A binder for this site had to satisfy two kinds of chemistry at once: the backbone hydrogen-bonding groups of an extended strand, and the nonpolar side chains of a nearby helix bordered by charges. The target was a PemK/MazF family toxin from a type II toxin-antitoxin system of Bacillaceae, and the binder was an 82-residue miniprotein. All structures and outcomes described here were computed by structure prediction, and none was tested experimentally.

Target sequence: MTKHTISSDYKLELGKVYTAFVVFGTNHTEGKRRPVIIFQNQENNKITAFQVSSKIDTPFNKKFGYKIKDWEETGLKKPSVANLHPKDLLELEASDLKVIVGELTDRDKVGLLEKYITVQKKIQRENEFER

Starting binder sequence: MTLREIVEELRRDKDRSGNLKFTLDDGTEITFTYTLKGDTVTGTLTVTDEDDEFFDESTTFAIVQLFADTIRDRRAAARRRQ

The two are predicted to dock like this:
């Protein structure tokens, strides 16, 4: 049994979209500026976020991504996909967020979370089977 | 029920507090308890299924945040209609 209680005055709420500089590998000298979608606001200024990509039709993003339906209303410049695979989940500090892009619409917040649950189930079953 | 169906039901409900039970399509039972005081919603999500491994802490937290935001935004929409 899992229980969580929250108040609706959280900062950096689920579905807000910012630009962030996302660093490649273990090398901090290379990276790419890209949109990120806030997933969870954690204590001590830690934030988890999903990376956003315009490569909506790759096999990986079709399997593990959520294609954003209302990308233009949200403030994104082109059709986009949120990468929901846990291996690619970003851990950021609030200072890593640069420019507000906007916020996902309600239907995209719901759709993203539904796909996230599907991805989590898929990975958990694979892990249990392959142990 | 799907999360979308639950969100639509929460959006239509006009109560200022509630203790609601939902059964997801995979058989998972959840309880959502909330109180709206002023502009602040306090919401608690409880997953009561022993097989709730795929509802880890992060997922449960995201769902309760979504539900609480839905209740809060419902009130903002009602104020606009007045």
């Amino acid at each position: 049994m899992t229980k969580h209680t929250i108040s609706s005055d959280y900062k950096l709420e689920l579905g807000k979209v910012y630009t962030a500089f996302v660093v490649f590998g273990t090398n901090h000298t290379e990276g790419k500026r890209r949109p990120v979608i806030i997933f969870q606001n954690q204590e001590n200024n830690k934030i988890t976020a999903f990376q956003v990509s315009s490569k909506i039709d790759t096999p990986f993003n079709k399997k593990f991504g959520y294609k954003i339906k209302d990308w233009e209303e949200t403030g994104l410049k082109k059709p986009s996909v949120a990468n929901l695979h846990p291996k690619d989940l970003l851990e950021l500090e609030a200072s890593d967020l640069k420019v507000i892009v906007g916020e996902l619409t309600d239907r995209d917040k719901v759709g993203l979370l539904e796909k996230y649950i599907t991805v989590q189930k898929k990975i958990q079953r694979e892990n249990e089977f392959e142990r | 029920m799907t999360l979308r169906e639950i969100v639509e039901e929460l959006r239509r409900d006009k109560d200022r507090s509630g203790n609601l039970k939902f059964t997801l399509d995979d058989g998972t039972e959840i309880t959502f308890t909330y109180t709206l005081k002023g502009d602040t919603v306090t919401g608690t999500l409880t997953v009561t299924d022993e097989d709730d491994e795929f509802f880890d802490e992060s997922t449960t937290f995201a769902i309760v945040q979504l539900f609480a935001d839905t209740i809060r935004d419902r009130r903002a929409a009602a104020r606009r209609r007045q």

In the starting model, the binder's third strand paired with the target's N-terminal strand. Its first and second helices met the target helix bearing V110, L113 and I117, and the second also lay against target I6 and F39. Each variant was made by mutating the best design so far and was compared with it.

The first variant carried F54V, in a binder loop where phenylalanine had packed against target K121 and Q124. It was superior by the score and was kept. Valine lay against target Q120 and K121, suggesting that a compact side chain suited these long, polar residues at least as well as a ring.

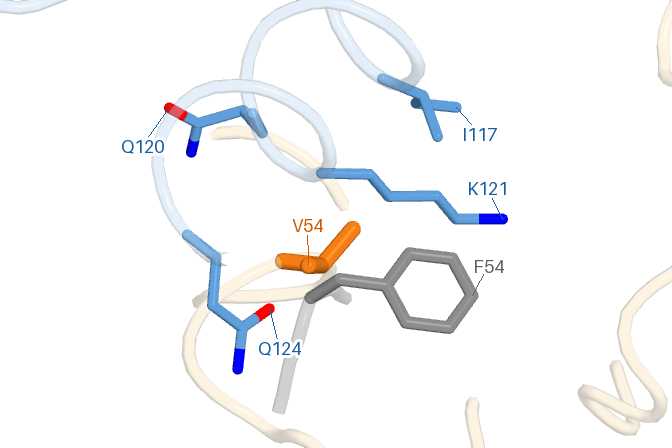
F54V is shown near target I117, Q120, K121 and Q124, with the old side chain gray, the new one orange and target residues blue. Dashes in these pictures mark polar contacts in a single prediction; the text goes by what most predictions agree on, which may be fewer bonds.

Next came G43S+D49S+D69T. In the binder's third strand, G43 had paired with the backbone of target I6 and D49 had no steady contact, while D69 in the second helix sat near the like charge of target E13. The variant outperformed its parent in silico and was adopted. The strand pairing slid by two residues, so that binder S43, L45 and S49 bonded to target S8, I6 and T2, respectively. T69 only grazed target K109. The new register and the relief of repulsion may both have helped, but no mutation could be credited alone.

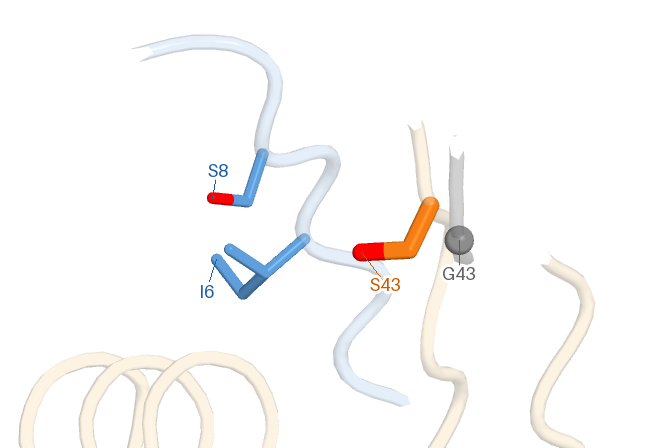
G43S is shown with target I6 and S8.

A68Y enlarged a second-helix residue that had made no steady target contact. It was predicted to be severely damaging and was dropped. Tyrosine reached target L12, but the binder shifted, and its L3 and V7 left the target helix. The bulky ring probably could not fit the original arrangement.

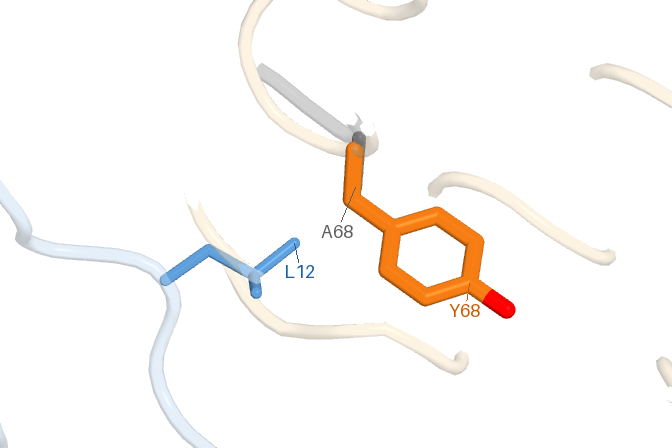
A68Y is shown beside target L12.

In the binder's first helix, L3 packed against target L113 and E114. The variant L3N was far inferior by the score, and the complex could no longer be placed with confidence. Asparagine is close to leucine in size but polar, so the likely cost was the loss of nonpolar packing.

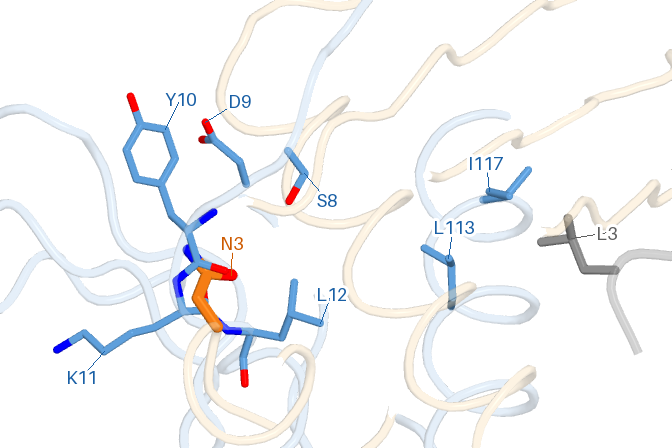
L3N is overlaid on the earlier design's pose, with target S8 through L12, L113 and I117.

E57R reversed the charge of a second-helix residue that only brushed target H4 and I6. The mutation was predicted to be tolerated, but offered no gain and was not kept. Arginine made the same glancing contacts, implying that charge mattered little here.

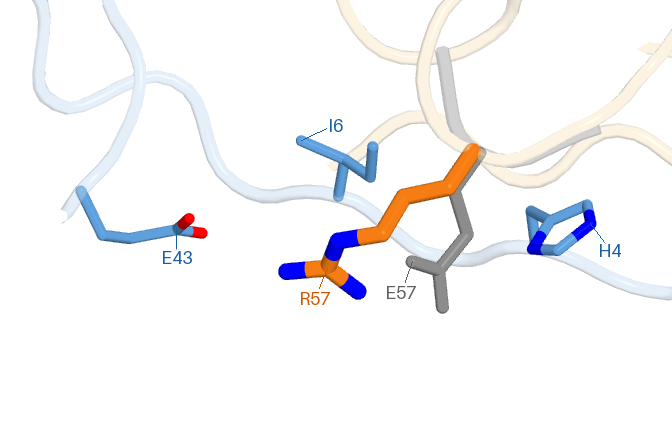
E57R is shown with target H4, I6 and E43.

L45P altered the third strand where the binder's backbone bonded to that of target I6. The variant underperformed in silico. It took a different pose, with proline scarcely reaching target T2. Proline lacks an amide hydrogen and fits poorly in a strand, which probably upset the pairing.

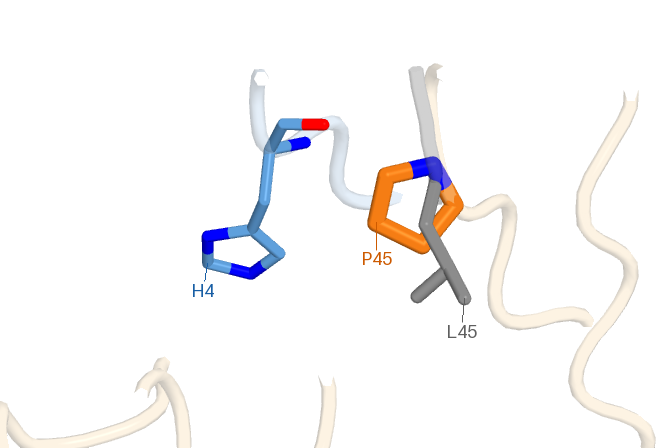
L45P is shown near target H4, with the old binder laid onto the new pose.

E50A+D52P+F55Y changed the loop after that strand. Binder E50 had skimmed target M1, D52 had packed and hydrogen-bonded with target T2, and F55 had packed on target I117 while its backbone bonded to target H4. The combination was predicted to be advantageous and became the best design so far. A50 made no steady contact, P52 still packed on T2, and Y55 kept both interactions of the phenylalanine. Proline may have stiffened the loop, but the contacts did not explain the gain or identify its source.

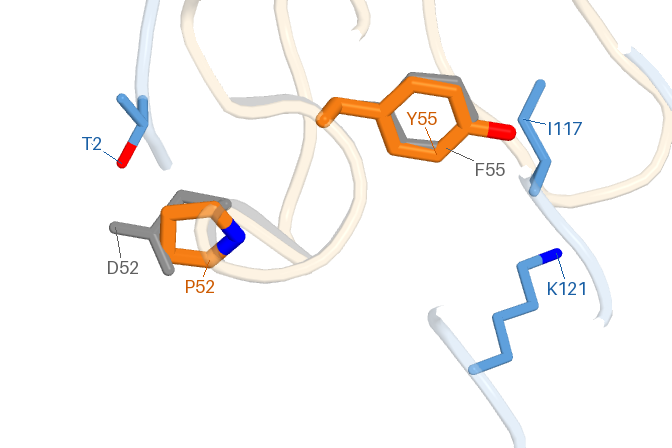
F55Y and D52P are shown with target T2, I117 and K121.

Binder R4, in the first helix, packed on target V110 and bonded through its backbone to target E114. With R4I, the design was inferior by the score. Isoleucine preserved both interactions and added packing on E114, so the contacts offered no explanation. Losing a positive charge near that glutamate was one possible cause.

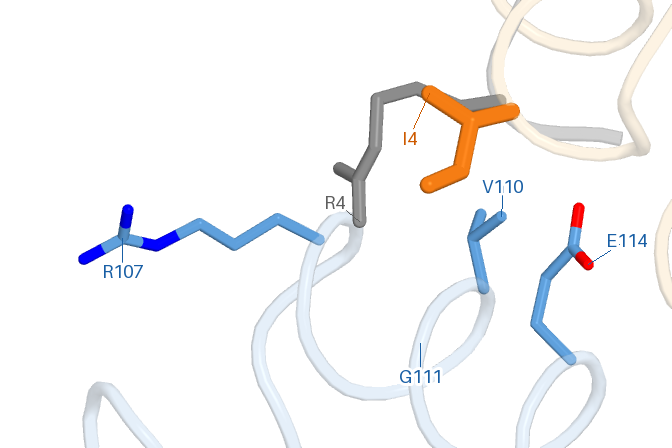
R4I is shown with target R107, V110, G111 and E114.

R11K+D26N+E57S involved two salt bridges, from binder R11 to target D106 and from binder D26 to target K121, as well as the lightly engaged E57. The score was essentially unchanged, and the parent was retained. K11 maintained its bridge, N26 lost the other, and the backbone of S57 bonded to target H4. Either the bridge to K121 contributed little or the other changes offset its loss.

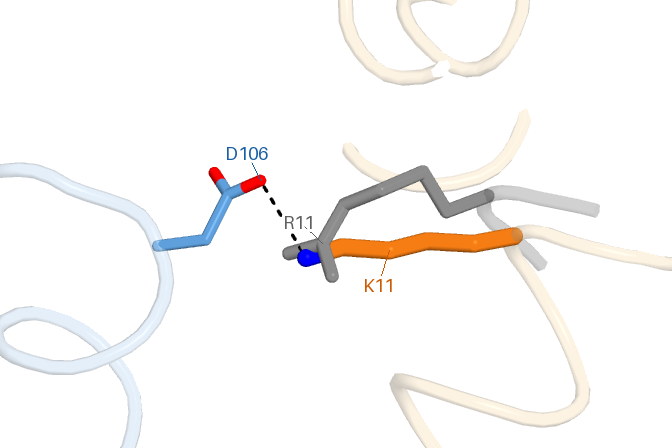
R11K is shown beside target D106.

Y55Q replaced the loop aromatic that packed on target I117 and whose backbone bonded to target H4. This variant underperformed badly in silico. Glutamine had no steady contact, and binder V54 and I63 also lost packing. Since both phenylalanine and tyrosine had served here, the ring probably anchored the loop on I117.

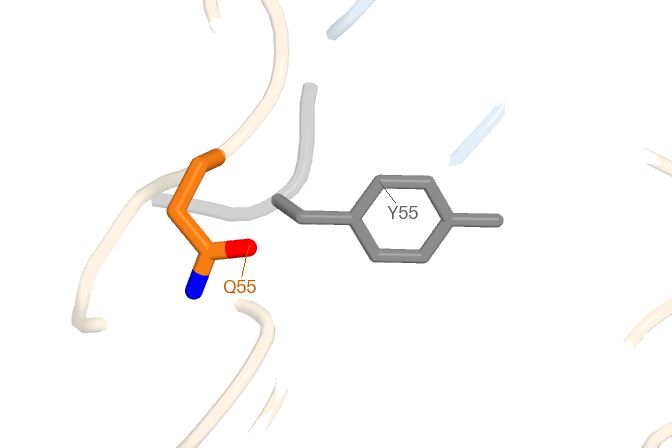
Y55Q is shown with the old binder laid onto the new pose and no target residue close enough to draw.

In the second helix, binder I63 rested against target L113. I63K was predicted to be highly damaging, and it yielded no reliable arrangement of the two proteins. Placing a charge against that leucine probably demanded a loss of hydration that nothing repaid.

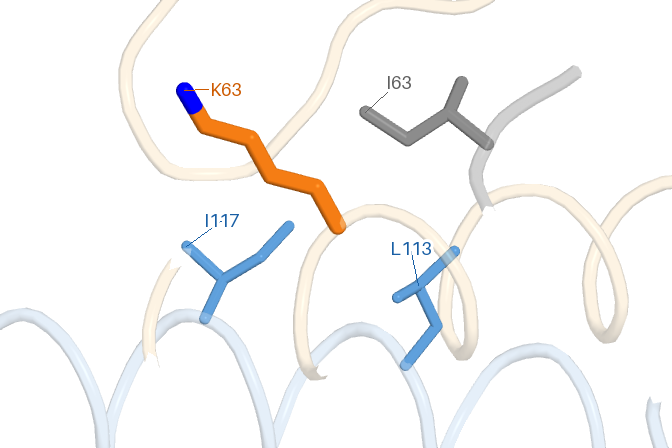
I63K is overlaid on the earlier design's pose, with target L113 and I117.

V41L+P52D+F61P combined changes in the binder's strand, loop and second helix. V41 had lightly touched target S8 and D9, P52 had packed on target T2, and F61 on target I6 and Q40. The variant was far inferior by the score, with its placement left uncertain. F61P was the likeliest cause, since it removed a packing ring and put proline in a helix, but it was not tested alone.

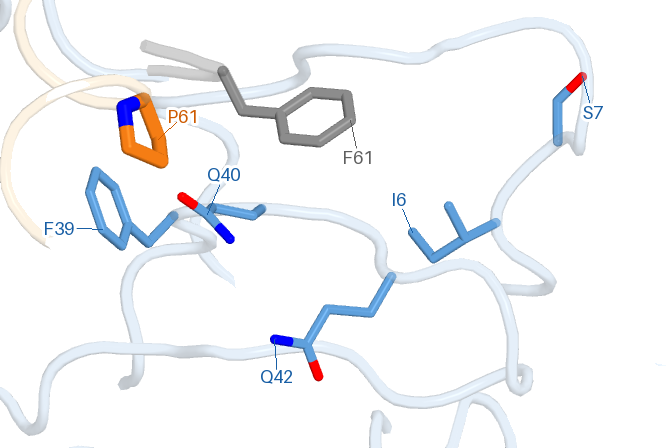
F61P is shown with target I6, S7, F39, Q40 and Q42.

L3K returned to the binder leucine that lay on target L113 and E114. A large drop in the score followed. The pose shifted, the lysine ended up at the fringe of target E43, and binder R4 and V7 lost contact with target V110. Together with L3N, this suggested that position 3 needed a nonpolar side chain, despite the neighboring glutamate.

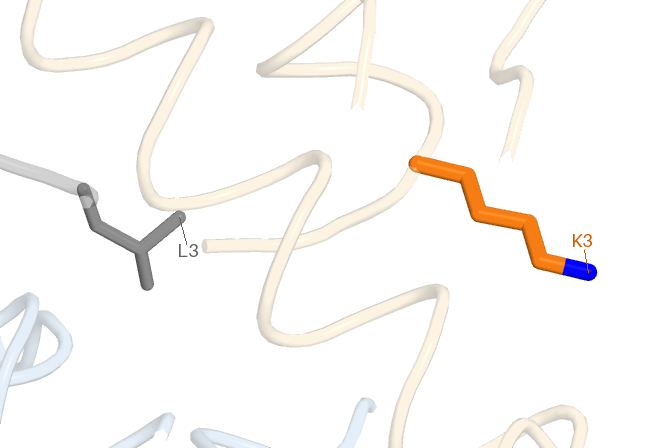
L3K is shown with the old binder laid onto the new pose and no target residue within drawing range.

D56V changed a binder loop residue in marginal contact with target H4 and Q120. It was predicted to be neutral and was not carried forward. Valine made no steady contact, consistent with a position that contributed little to the interface.

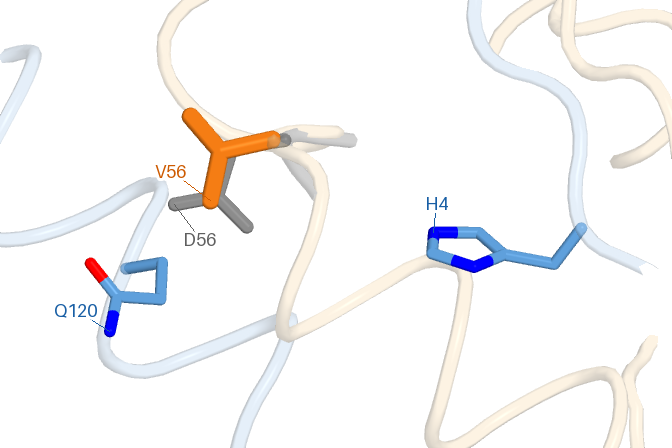
D56V is shown with target H4 and Q120.

L45W+S49F+V64L enlarged three binder side chains. The backbones of L45 and S49 had paired with target I6 and T2, and V64 had packed on target I6 and S8. The variant underperformed by a wide margin in silico. Both backbone pairings disappeared, W45 lay against target T2 and H4, and neither F49 nor L64 held a steady contact. Added bulk probably disturbed the fit along the strand, though the individual effects could not be separated.

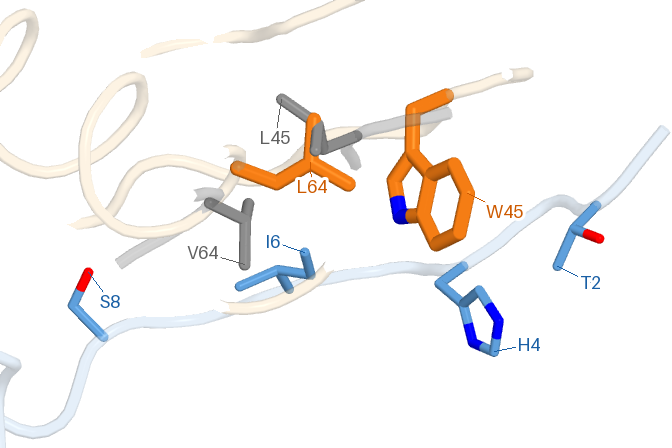
L45W and V64L are shown with target T2, H4, I6 and S8.

Binder A62, in the second helix, fitted against target F39 and L113. A62T proved far inferior by the score, and no dependable pose emerged. The space between these nonpolar residues apparently suited a methyl group, leaving little room for a branched side chain with a hydroxyl.

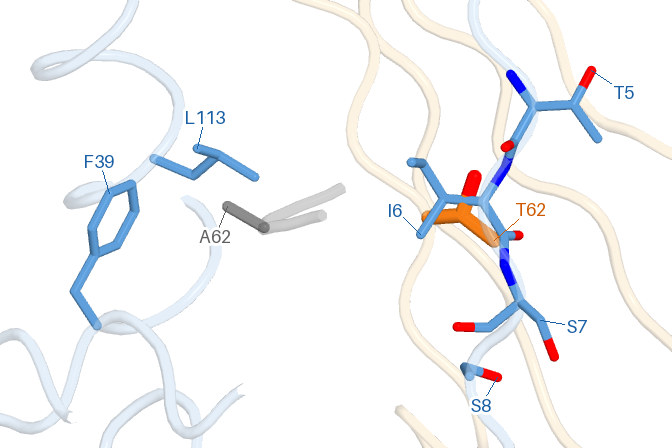
A62T is overlaid on the earlier design's pose, with target T5 through S8, F39 and L113.

Y55A+E57I+A62K altered the binder's ring on target I117, the glutamate skirting target H4 and I6, and the alanine against target F39 and L113. It was predicted to be severely damaging, again without a well-defined complex. Earlier single mutations pointed to positions 55 and 62 more than to 57, although this variant could not distinguish them.

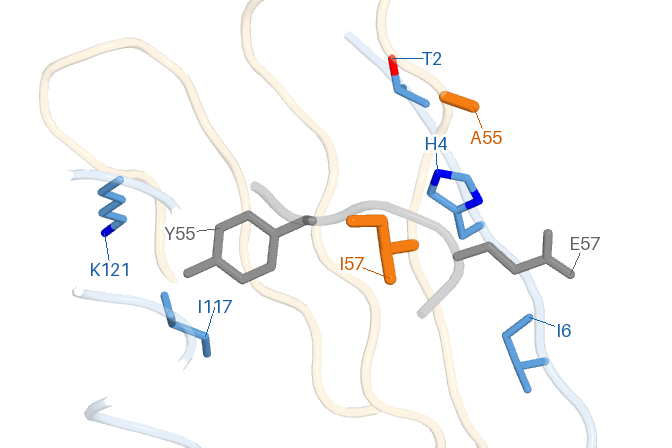
E57I and Y55A are overlaid on the earlier design's pose, with target T2, H4, I6, I117 and K121.

Q65D shortened a second-helix side chain that hydrogen-bonded to the backbone of target L14, and gave it a negative charge. The variant outperformed the best design so far in silico and replaced it. Aspartate bonded to the backbone of both E13 and L14 in the target and packed on L12 and L14, although binder I63 and L66 lost their packing on target L113. A carboxylate is a good acceptor for backbone NH groups, which may explain its fit so near an acidic residue.

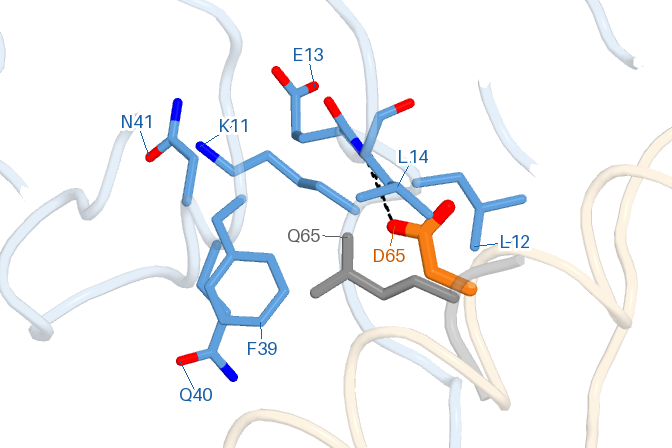
Q65D is shown with target K11 through L14, F39, Q40 and N41.

D65T then exchanged that aspartate, with its bonds to the backbone of target E13 and L14, for threonine. The result was inferior by the score and was discarded. Threonine made only faint contact with target L12 and L14, and strand bonds from binder S43, T44 and L45 were lost too. Glutamine and aspartate had both reached the loop's backbone, whereas the short, branched threonine apparently could not.

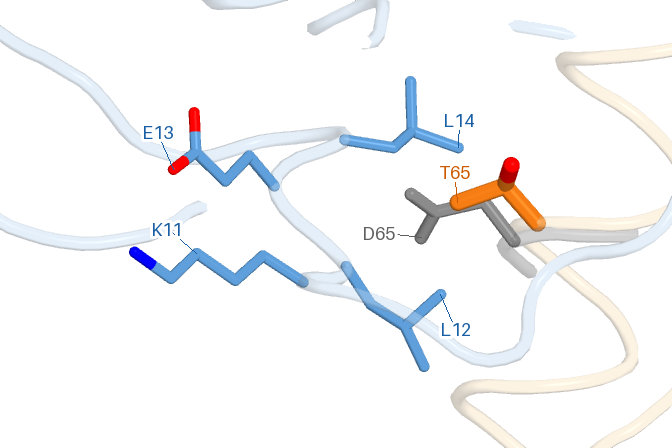
D65T is shown with target K11, L12, E13 and L14.

The best design overall therefore carried F54V+G43S+D49S+D69T+E50A+D52P+F55Y+Q65D. It was far superior to the starting design by the score, and its interface was predicted with confidence.

Final binder sequence: MTLREIVEELRRDKDRSGNLKFTLDDGTEITFTYTLKGDTVTSTLTVTSADPEVYDESTTFAIVDLFATTIRDRRAAARRRQ

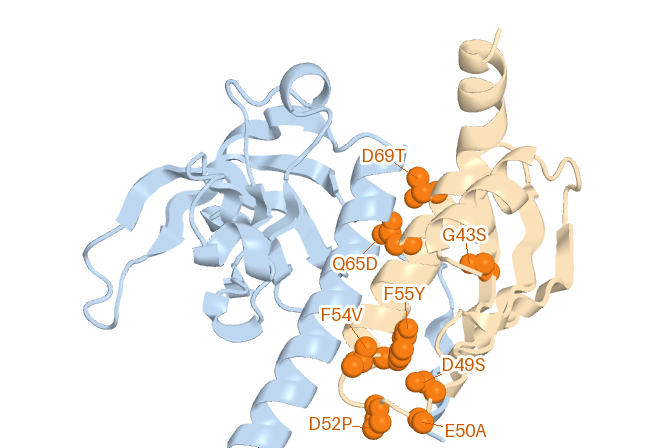
The final complex is shown with the target pale blue, the binder pale orange and side chains that differ from the start as orange spheres.

Against this target, the predictions favored an unbroken binder strand from position 43 to 49, paired with the target from S8 back to T2. Beside it, they favored close nonpolar packing: leucine at binder position 3 against target L113, an aromatic ring at 55 on target I117, and alanine at 62 against target F39 and L113. Binder I63 was best left nonpolar, even though its contact with L113 did not persist. Binder F61 and V64 covered target I6, but were tested only in combinations.

Among polar groups, the predictions favored aspartate at binder position 65, facing the backbone of target E13 and L14, and arginine over isoleucine at 4, where it formed a salt bridge with target E114 in the final model. Binder positions 56 and 57 were permissive. The changes to avoid, by these predictions, were polar or charged residues at the nonpolar contacts, proline in the paired strand and probably in the second helix, and extra bulk at binder positions 62 and 68.